# Antibody Fv design review: the interface with Streptomyces PCP

Target, PCP from Streptomyces (possibly a single domain): MDTSTSTGDQELRAQVRDAVAQLLGTAPGEIPDDANLILLGLGSLEVMRLSSRWRRGGFPVDFDSLLSDPTVTGFSRALAEAKARSETTGGAA

Starting antibody Fv: VH: EVQLVQSGAEVKKPGESLRISCKGSGYDFNYHFIEWVRQMPGKGLEWMGDINIRSGYTTYSPSFQGHVTISADKSISTAYLQWSSLKASDTAMYYCARGMKELRRIFAYWGQGTLVTVSS VL: DIVMTQTPLSLPVTPGEPASISCKSSQSLYFKYVNVNFVTWYLQKPGQSPQLLIYWASKRFSGVPDRFSGSGSGTDFTLKISRVEAEDVGVYYCQNILTPPFTFGQGTKLEIK

Co-folded model of the target and the binder:
């Protein structure tokens, strides 16, 4: 299996970190990629807002998938997987 | 050392406006929330609301929505709680608080309180 | 709004004896995705600002003596003091930190009798 991290994955992770840092009111570099964001204070309303924003941006994630691994890494993976599914299912851009 | 220093006691009349302050030091003020908590004389603690200093976004308890305004001035590391028209029932001690580092909802740091007395 | 109900409201204790304070929430404070109960406990000593004791129902804040412990899950939470000391007098509050408004209980006044 190809385990290499793409440039797109790194860019998604940076975008996720920036978004969650803004909601948590903290500096982007102060959030470790594997820190549990719910324990840091990211509430259900904030996750719902992120989900809605990302869906409008072409990432059809759902609320429960984000909460199953609520980390920068987990959110990034959920976004990447949601985009890949939407591109392979319909051939849509 | 993290410190929250609040403005001094106030004696006001009903209908007057008031803004009290909470100045943070010993940390990067812009990257934390400031919480406001009311304690009426002889009563318990009541969460009023907070502000995300970085974004300016505010959240209010329904009991206080529309009755107070929470704001901040990042340039002087200060958060504010204000009333446009005080009532006698606003007589209370008001605390500001900040969360634990990396655990923002766990209020580890508290200001000394500002006593507001509103009487006719 | 989540209502936090403390019992007793007044708790006279003989020095050296244990004390126990109950806090019940109107809704579960357990969040399954992180397996945490979002309850915090504070002590307000006479004339002072509140101080943090316990968070996540059972985690002791730095510097808090180990005679303080927290337990419970879902809607029922308890703060225990294994041996009360004179410096423990004051009002104890539990707080919902799961969802706003982040409501407090009414307080339990602990006194030395």
């Amino acid at each position: 299996m190809d385990t290499s991290t793409s440039t797109g994955d790194q860019e998604l992770r940076a975008q996720v970190r920036d978004a969650v840092a803004q909601l948590l009111g903290t500096a982007p570099g102060e959030i470790p990629d594997d820190a549990n964001l719910i324990l840091l204070g990211l509430g259900s309303l904030e996750v719902m807002r992120l989900s809605s924003r990302w869906r409008r941006g072409g990432f059809p994630v759902d609320f429960d998938s984000l909460l199953s691994d609520p980390t920068v890494t987990g959110f990034s993976r959920a976004l990447a997987e949601a985009k890949a599914r939407s591109e392979t299912t319909g051939g849509a851009a | 050392e993290v410190q929250l220093v609040q403005s001094g006691a106030e004696v006001k009349k009903p209908g007057e406006s008031l803004r009290i302050s909470c100045k943070g030091s010993g940390y990067d003020f812009n990257y934390h929330f400031i919480e406001w908590v009311r304690q009426m004389p002889g009563k318990g603690l009541e969460w009023m609301g907070d502000i995300n200093i970085r974004s300016g976004y505010t959240t209010y308890s329904p009991s206080f929505q529309g009755h107070v305004t929470i704001s901040a001035d990042k340039s002087i590391s200060t958060a504010y709680l204000q009333w446009s028209s005080l009532k006698a029932s606003d007589t209370a001690m008001y605390y500001c608080a900040r969360g634990m580092k990396e655990l923002r909802r766990i209020f580890a740091y508290w200001g000394q309180g500002t006593l507001v007395t509103v009487s006719s | 709004d989540i209502v936090m109900t403390q019992t007793p409201l007044s708790l006279p204790v003989t020095p050296g004896e244990p004390a126990s304070i109950s806090c019940k929430s109107s809704q579960s404070l357990y969040f399954k995705y992180v397996n945490v109960n979002f309850v915090t406990w504070y002590l307000q000593k006479p004339g002072q600002s509140p101080q943090l004791l316990i968070y996540w129902a059972s985690k002791r804040f730095s510097g808090v003596p180990d005679r303080f412990s927290g337990s419970g899950s879902g809607t029922d939470f308890t703060l225990k003091i294994s041996r009360v000391e004179a410096e423990d007098v004051g009002v104890y509050y539990c707080q919902n930190i799961l969802t706003p408004p982040f409501t407090f209980g009414q307080g339990t006044k602990l006194e030395i009798k």

## The site

The starting design met two main patches of the target. Its first two heavy-chain loops, CDR-H1 and CDR-H2, covered Ala21 to Ala27, where a helix ran into a loop with accessible backbone. The light chain lay against a hydrophobic patch formed by the target's Ile38, Leu39 and Leu67, while two arginines in CDR-H3 reached its Gly41 and Glu46.

All structures and binding effects described here were predicted by computation, and none was measured. Each step altered the parent, meaning the best design up to that point. Antibody residues are labelled heavy or light and numbered sequentially along each chain; residues without a chain label belong to the target.

## Backbone contacts and aromatic side chains

Step 1 put histidine in place of heavy Arg105 and phenylalanine in place of light Trp56. The arginine had hydrogen-bonded to the Gly41 backbone and formed a salt bridge with Glu46, and the tryptophan had rested on Leu39. By the model, this variant was less likely to bind than the starting design, which remained the parent. It could not be placed reliably on the target, so lost reach and charge were only plausible explanations.

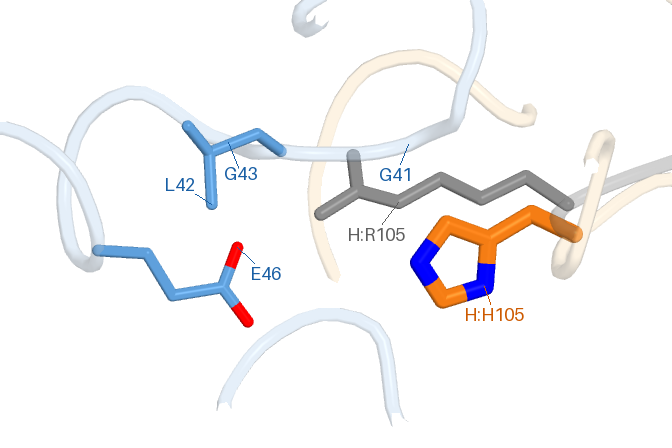
Histidine in place of heavy Arg105 near Gly41 and Glu46, with the old side chain gray, the new one orange and target residues blue. In every panel, a dashed line is a polar contact in that particular model; the text follows the consensus of the predictions, so the two can differ.

Step 2 placed alanine at both heavy Asn52 and heavy Arg105. The asparagine had hydrogen-bonded to the backbone of Gln22 and Leu23, while the arginine had held Gly41 and Glu46. The model rated binding less likely and gave no dependable pose. Alanine's side chain cannot form hydrogen bonds, so either loss could have mattered.

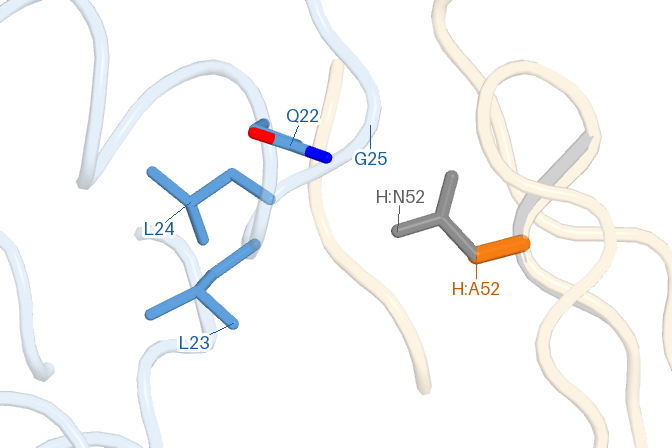
Alanine in place of heavy Asn52, laid onto the parent's pose beside Gln22 to Gly25.

Step 3 introduced glutamine in place of heavy Tyr31, which had lain against Thr26 and Ala27, and serine in place of light Tyr33, which had covered Leu67. This pair was predicted to be less likely to bind, and its position on the target was uncertain. Trading two rings for smaller polar groups may have removed too much packing surface.

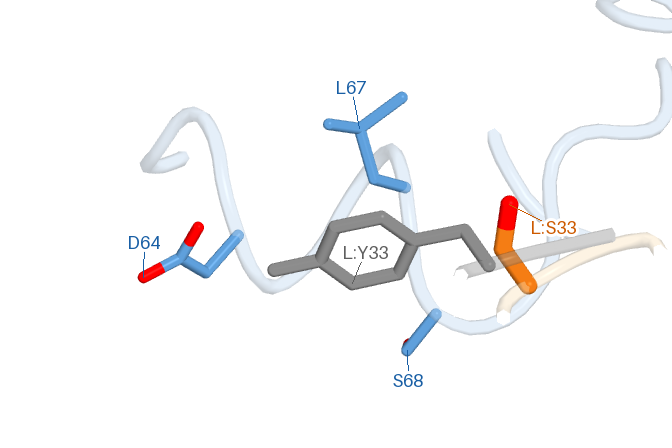
Serine in place of light Tyr33, overlaid on the parent's pose near Asp64, Leu67 and Ser68.

Step 4 tried leucine in place of heavy Tyr31, again at Thr26 and Ala27, with aspartate in place of heavy Tyr57, which had leaned on Arg49. The variant was more likely to bind, by the model, and became the parent. Leucine kept both neighbours, suggesting that this contact did not need a ring, while the aspartate had no stable partner. The contacts did not explain the gain, and neither substitution could be credited alone.

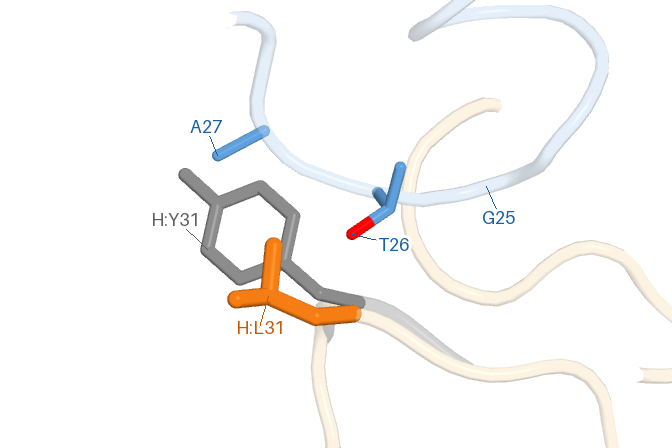
Leucine in place of heavy Tyr31, with Gly25, Thr26 and Ala27.

## CDR-H3 and CDR-H2, around Leu40 and Gln22

Step 5 set arginine in place of heavy Leu103, which had only grazed Leu39 and Leu40. The model judged the result far more likely to bind, and it was carried forward. The arginine touched those leucines just as lightly, but heavy Glu102 now packed against Leu40, and heavy Arg104 made a backbone-to-backbone hydrogen bond with it. A charged side chain may have suited this marginal position and let the loop settle more closely on the target.

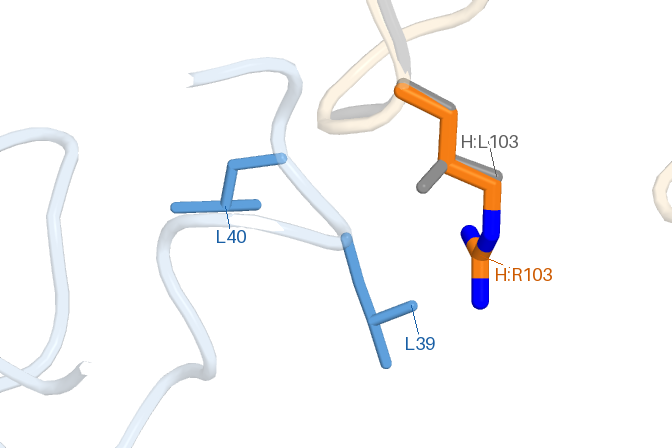
Arginine in place of heavy Leu103, beside Leu39 and Leu40.

Step 6 combined glycine in place of heavy Ser55 with asparagine in place of heavy Arg105. The serine had brushed Gln22, and the arginine now hydrogen-bonded to the backbone of Ile38 and Gly41. Binding became less likely in the model. Glycine made no lasting contact and asparagine scarcely reached Gly41, although heavy Arg104 gained a bond to the Leu23 backbone. Asparagine was probably too short to replace the arginine's bonds, and glycine may also have loosened CDR-H2.

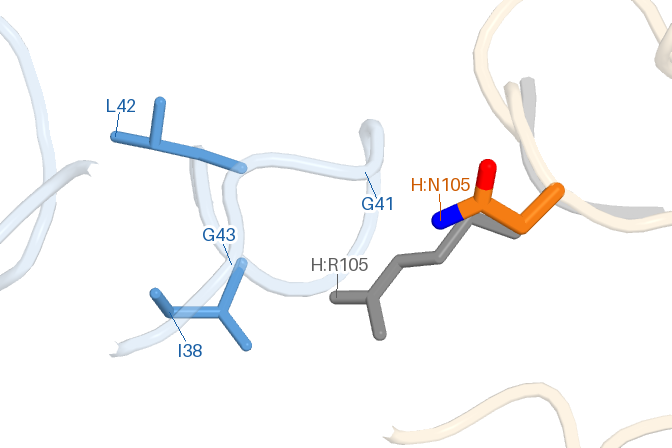
Asparagine in place of heavy Arg105, with Ile38 and Gly41 to Gly43.

Step 7 repeated glycine in place of heavy Ser55, near Gln22, and added lysine in place of heavy Arg54. That arginine had spread over Ala21, Gln22 and Gly25 and bonded to the Thr26 backbone. The model found the pair less likely to bind. Lysine retained Gly25 and the Thr26 bond, but neither position held Ala21 or Gln22. Arginine's broad end may have packed better, though the glycine could also have been responsible.

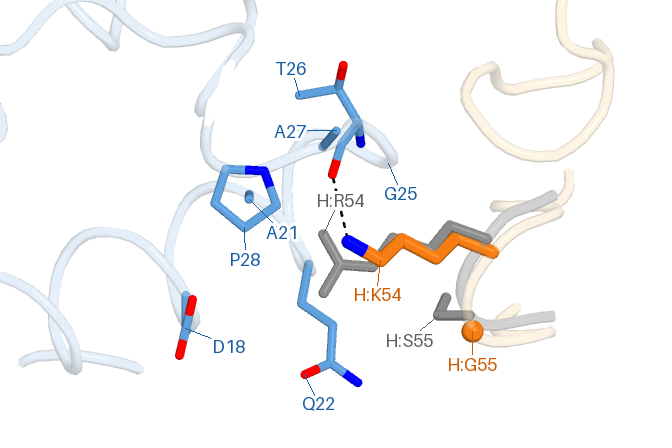
Lysine in place of heavy Arg54 and glycine in place of heavy Ser55, near Ala21, Gln22, Gly25 and Thr26.

Step 8 tested only glutamine in place of heavy Arg105, the donor to the Ile38 and Gly41 backbone. By the model, it was less likely to bind than the parent. Glutamine still lay against Gly41 but made neither hydrogen bond. Heavy Glu102 also came close to the like-charged Glu30, and heavy Arg54 left Ala21. Arginine's length and multiple donors probably suited these backbone carbonyls better than a neutral amide did.

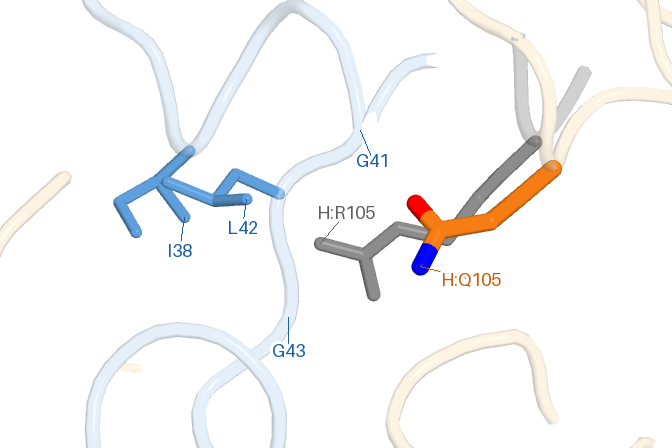
Glutamine in place of heavy Arg105, beside Ile38 and Gly41 to Gly43.

## CDR-H1 and the Gly25 loop

Step 9 brought lysine in place of heavy Phe33, which had rested on Leu24, and arginine in place of heavy Glu102, which had rested on Leu40. The model made this variant more likely to bind, and it became the parent. Lysine packed along Leu24 and Gly25 and hydrogen-bonded to the Leu23 backbone, while arginine only skimmed Pro32, Leu39 and Leu40.

Nearby, heavy Leu31 exchanged its packing on Thr26 for a backbone hydrogen bond and reached Glu30. Heavy Asn52 gained Gly25, and heavy Arg54 lost Ala21 and Gln22. Lysine plausibly helped by offering both a hydrocarbon stem and a charged tip to the end of a helix, but this step did not separate the substitutions.

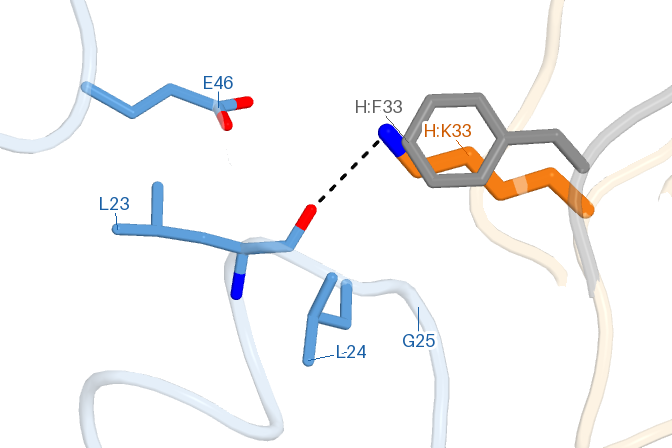
Lysine in place of heavy Phe33, with Leu23, Leu24, Gly25 and Glu46.

Step 10 used histidine in place of heavy Leu31, which had contacted Thr26, Ala27 and Glu30, and phenylalanine in place of light Leu98, which had no regular partner. The modelled likelihood of binding stayed about the same, so the parent was kept. Histidine preserved those contacts and added packing on Thr26, while phenylalanine remained unengaged. Any benefit may have been offset as heavy Asn52 lost its packing on Gly25 and heavy Arg104 its packing on Leu40.

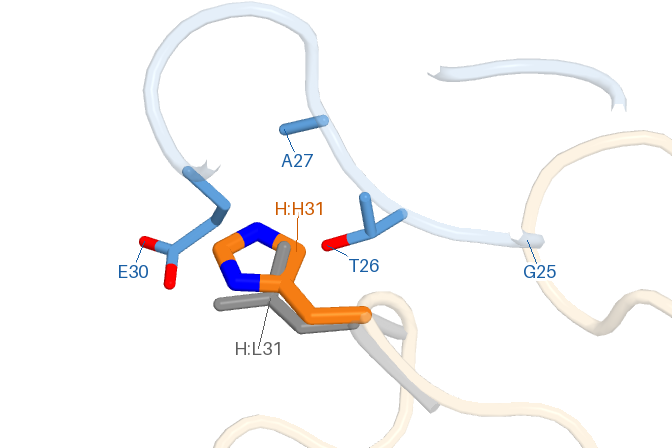
Histidine in place of heavy Leu31, near Thr26, Ala27 and Glu30.

## The flanks at Gln22 and Asp64

Step 11 put alanine in place of heavy Ser55, which in this parent hydrogen-bonded to Gln22. The variant was about as likely to bind, by the model, and was not adopted. Alanine hardly touched Gln22, and heavy Arg54 lost its packing on Thr26. The serine's bond apparently added little, perhaps because water could replace it.

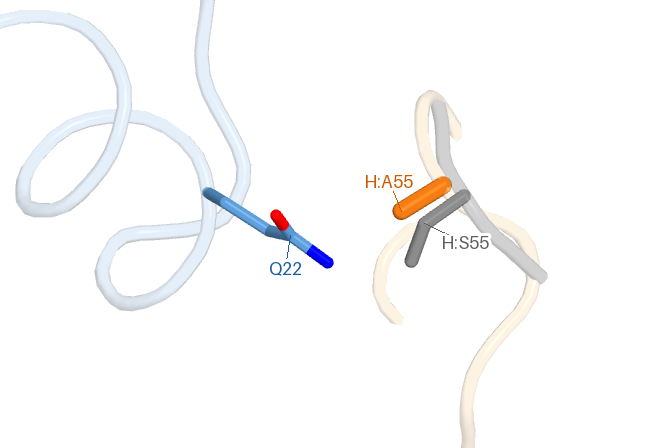
Alanine in place of heavy Ser55, next to Gln22.

Step 12 introduced methionine in place of light Tyr33, which had covered Leu67 and hydrogen-bonded to Asp64. The model rated it less likely to bind. Methionine maintained the Leu67 contact without the bond, and heavy Arg104 no longer packed against Leu40. Tyrosine probably fitted because its ring and hydroxyl served a hydrophobic and an acidic neighbour together.

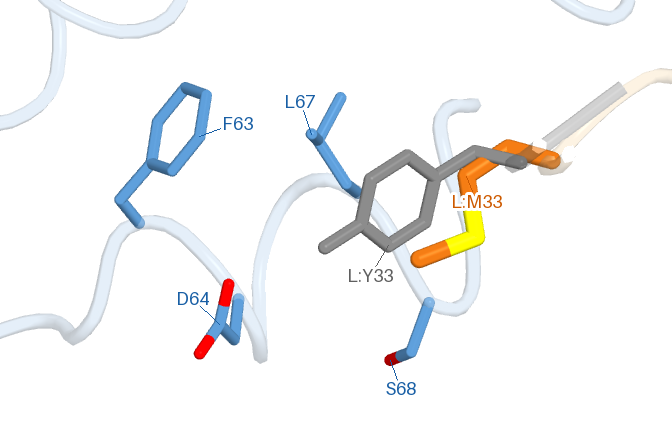
Methionine in place of light Tyr33, with Phe63, Asp64, Leu67 and Ser68.

Step 13 tried leucine in place of heavy Asp57, by now another hydrogen-bond partner of Gln22. Binding was predicted to be about equally likely, and the aspartate stayed. Leucine found no consistent contact, and heavy Arg104 again lost its Leu40 packing. This bond to Gln22 also seemed dispensable.

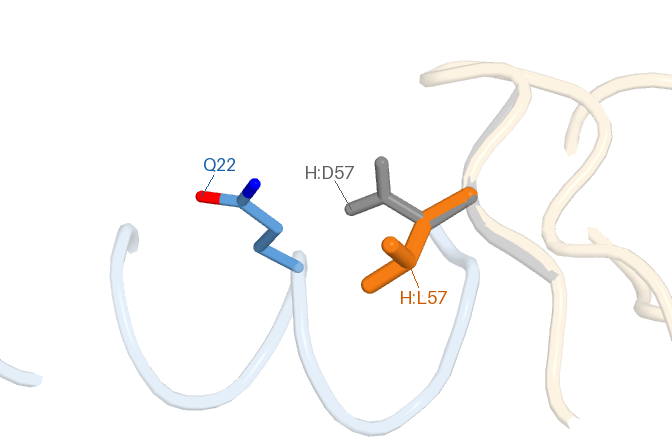
Leucine in place of heavy Asp57, next to Gln22.

## The heavy-chain loops, from Gln22 to Leu40

Step 14 paired methionine in place of heavy Lys33 with tryptophan in place of heavy Arg102. The lysine had engaged Leu23, Leu24 and Gly25, whereas the arginine had merely brushed Pro32, Leu39 and Leu40. By the model, this design was far less likely to bind. Methionine held no stable contact, and tryptophan settled on Glu30 and Leu40. Heavy Arg104 gave up its packing on Thr26 and Leu40 and turned to Gly41 and Glu46. Loss of the lysine's anchor, displacement by the bulky ring, or both could have caused the drop.

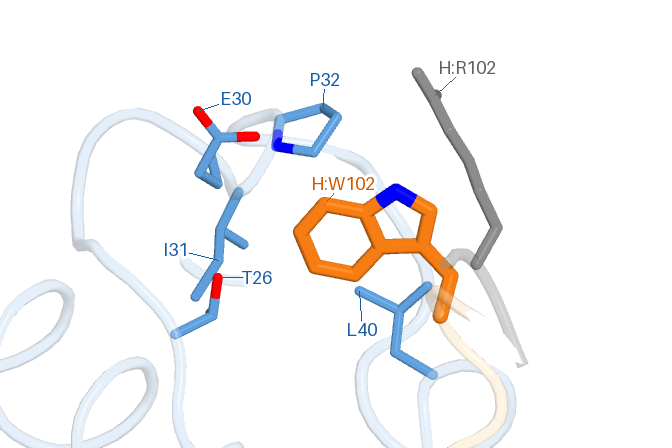
Tryptophan in place of heavy Arg102, among Thr26, Glu30, Pro32 and Leu40.

Step 15 placed threonine at heavy Ser55, the serine bonded to Gln22. The model saw essentially no change in the likelihood of binding, and the parent stood. Threonine packed against Gln22 instead. Heavy Arg54 gained Gln22 and a salt bridge with Asp18 but left Thr26, where heavy Leu31 gained packing, and heavy Lys33 and heavy Asn52 lost Gly25. These shifts may have cancelled out.

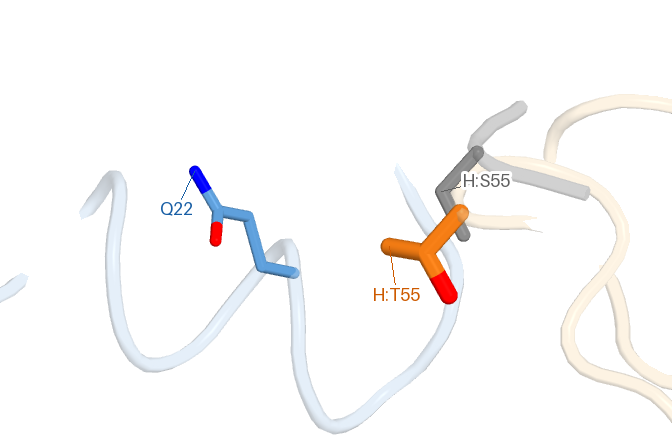
Threonine in place of heavy Ser55, beside Gln22.

Step 16 set glycine in place of heavy Arg103 and tyrosine in place of heavy Arg104. The former had grazed Leu39 and Leu40; the latter had lain across Leu24, Thr26 and Leu40, with a backbone bond to Leu40. The variant came out less likely to bind in the model. Glycine stayed in faint contact, tyrosine kept everything except the Leu40 packing, and light Phe38 reached Ile38. Greater loop flexibility or the loss of positive charge may have contributed.

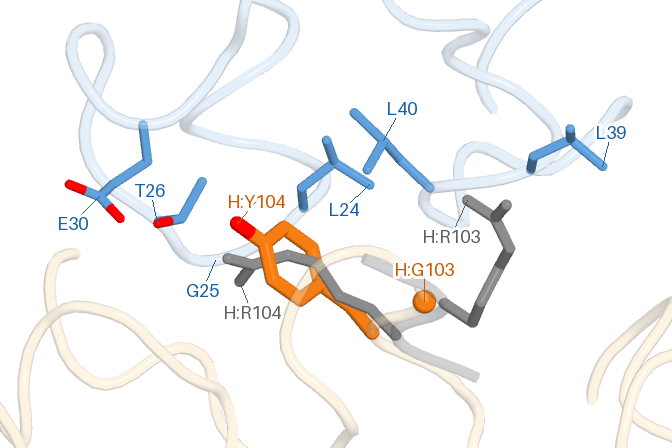
Glycine in place of heavy Arg103 and tyrosine in place of heavy Arg104, near Leu24, Thr26, Leu39 and Leu40.

Step 17 revisited those contacts with valine in place of heavy Arg103 and glutamine in place of heavy Arg104. Binding was far less likely, by the model. Valine touched Leu39 and Leu40 lightly, and glutamine kept only the backbone bond. Heavy Lys101 lost a salt bridge with Glu30, and heavy Asn52 lost Gly25. The comparison with tyrosine suggested that covering Leu24 and Thr26 mattered, although the neighbouring substitution also differed.

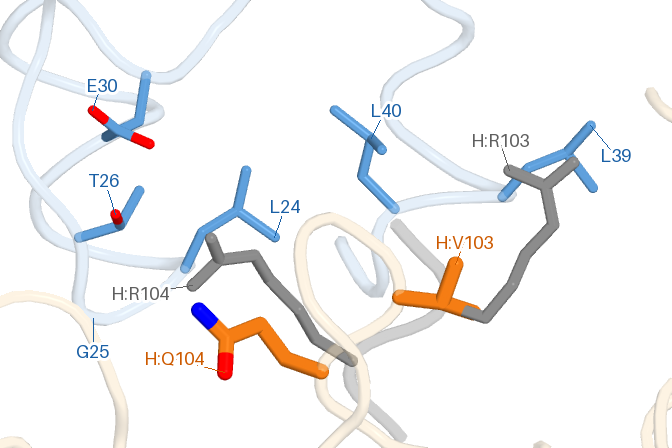
Valine in place of heavy Arg103 and glutamine in place of heavy Arg104, near Leu24, Thr26, Glu30 and Leu40.

Step 18 reversed a charge with aspartate in place of heavy Arg102, which had skimmed Pro32, Leu39 and Leu40. The model considered it about as likely to bind as the parent, which was retained. Aspartate made only glancing contact with the two leucines. Positive charge therefore seemed unnecessary here, pointing indirectly to heavy Lys33 as the useful part of step 9.

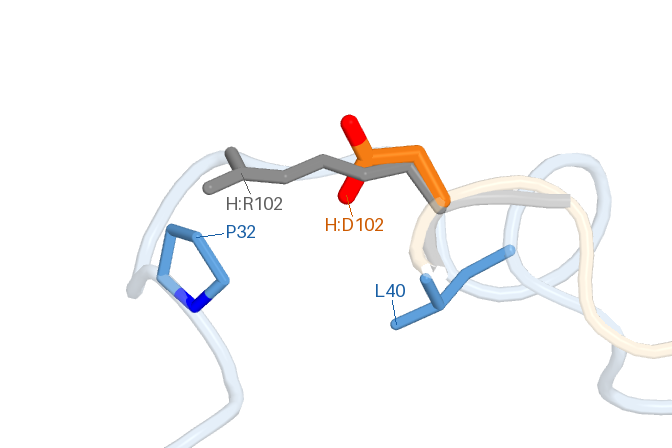
Aspartate in place of heavy Arg102, with Pro32 and Leu40.

## The whole interface

The best design came from step 9. It carried leucine at heavy 31, lysine at heavy 33, aspartate at heavy 57 and arginine at heavy 102 and heavy 103, with the light chain unchanged. By the model, it was far more likely to bind than the starting design, and its interface was predicted with confidence.

Best design: VH: EVQLVQSGAEVKKPGESLRISCKGSGYDFNLHKIEWVRQMPGKGLEWMGDINIRSGDTTYSPSFQGHVTISADKSISTAYLQWSSLKASDTAMYYCARGMKRRRRIFAYWGQGTLVTVSS VL: DIVMTQTPLSLPVTPGEPASISCKSSQSLYFKYVNVNFVTWYLQKPGQSPQLLIYWASKRFSGVPDRFSGSGSGTDFTLKISRVEAEDVGVYYCQNILTPPFTFGQGTKLEIK

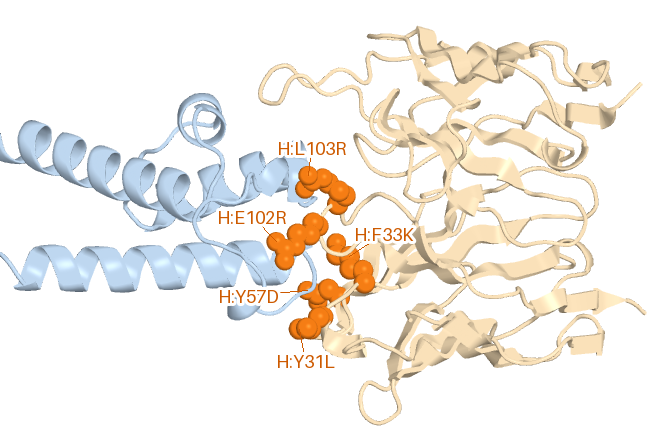
The final complex, with the target pale blue, the antibody pale orange and side chains that differ from the start as orange spheres.

The predictions favored long, positively charged side chains that reached the target's exposed backbone: heavy Lys33 at Leu23 and heavy Arg105 at Gly41. They also favored arginine over leucine at heavy 103, apparently through its effect on the loop, and retained heavy Arg104 across Leu24, Thr26 and Leu40, with heavy Lys101 paired to Glu30. Heavy Asn52 and heavy Arg54 completed the contacts from Gln22 to Ala27.

On the other patch, the predicted interface used nonpolar side chains at light Phe31, light Val34 and light Trp56 to cover Ile38, Leu39 and Leu67, with tyrosine preferred at light 33 beside Asp64. Heavy positions 31, 55, 57 and 102 allowed some variety, though glycine at heavy 55 and tryptophan at heavy 102 appeared only in pairs that fared worse. The predictions argued against shortening heavy Arg105, replacing heavy Arg103 and heavy Arg104 together, or giving up the backbone bond of heavy Lys33 for hydrophobic bulk elsewhere.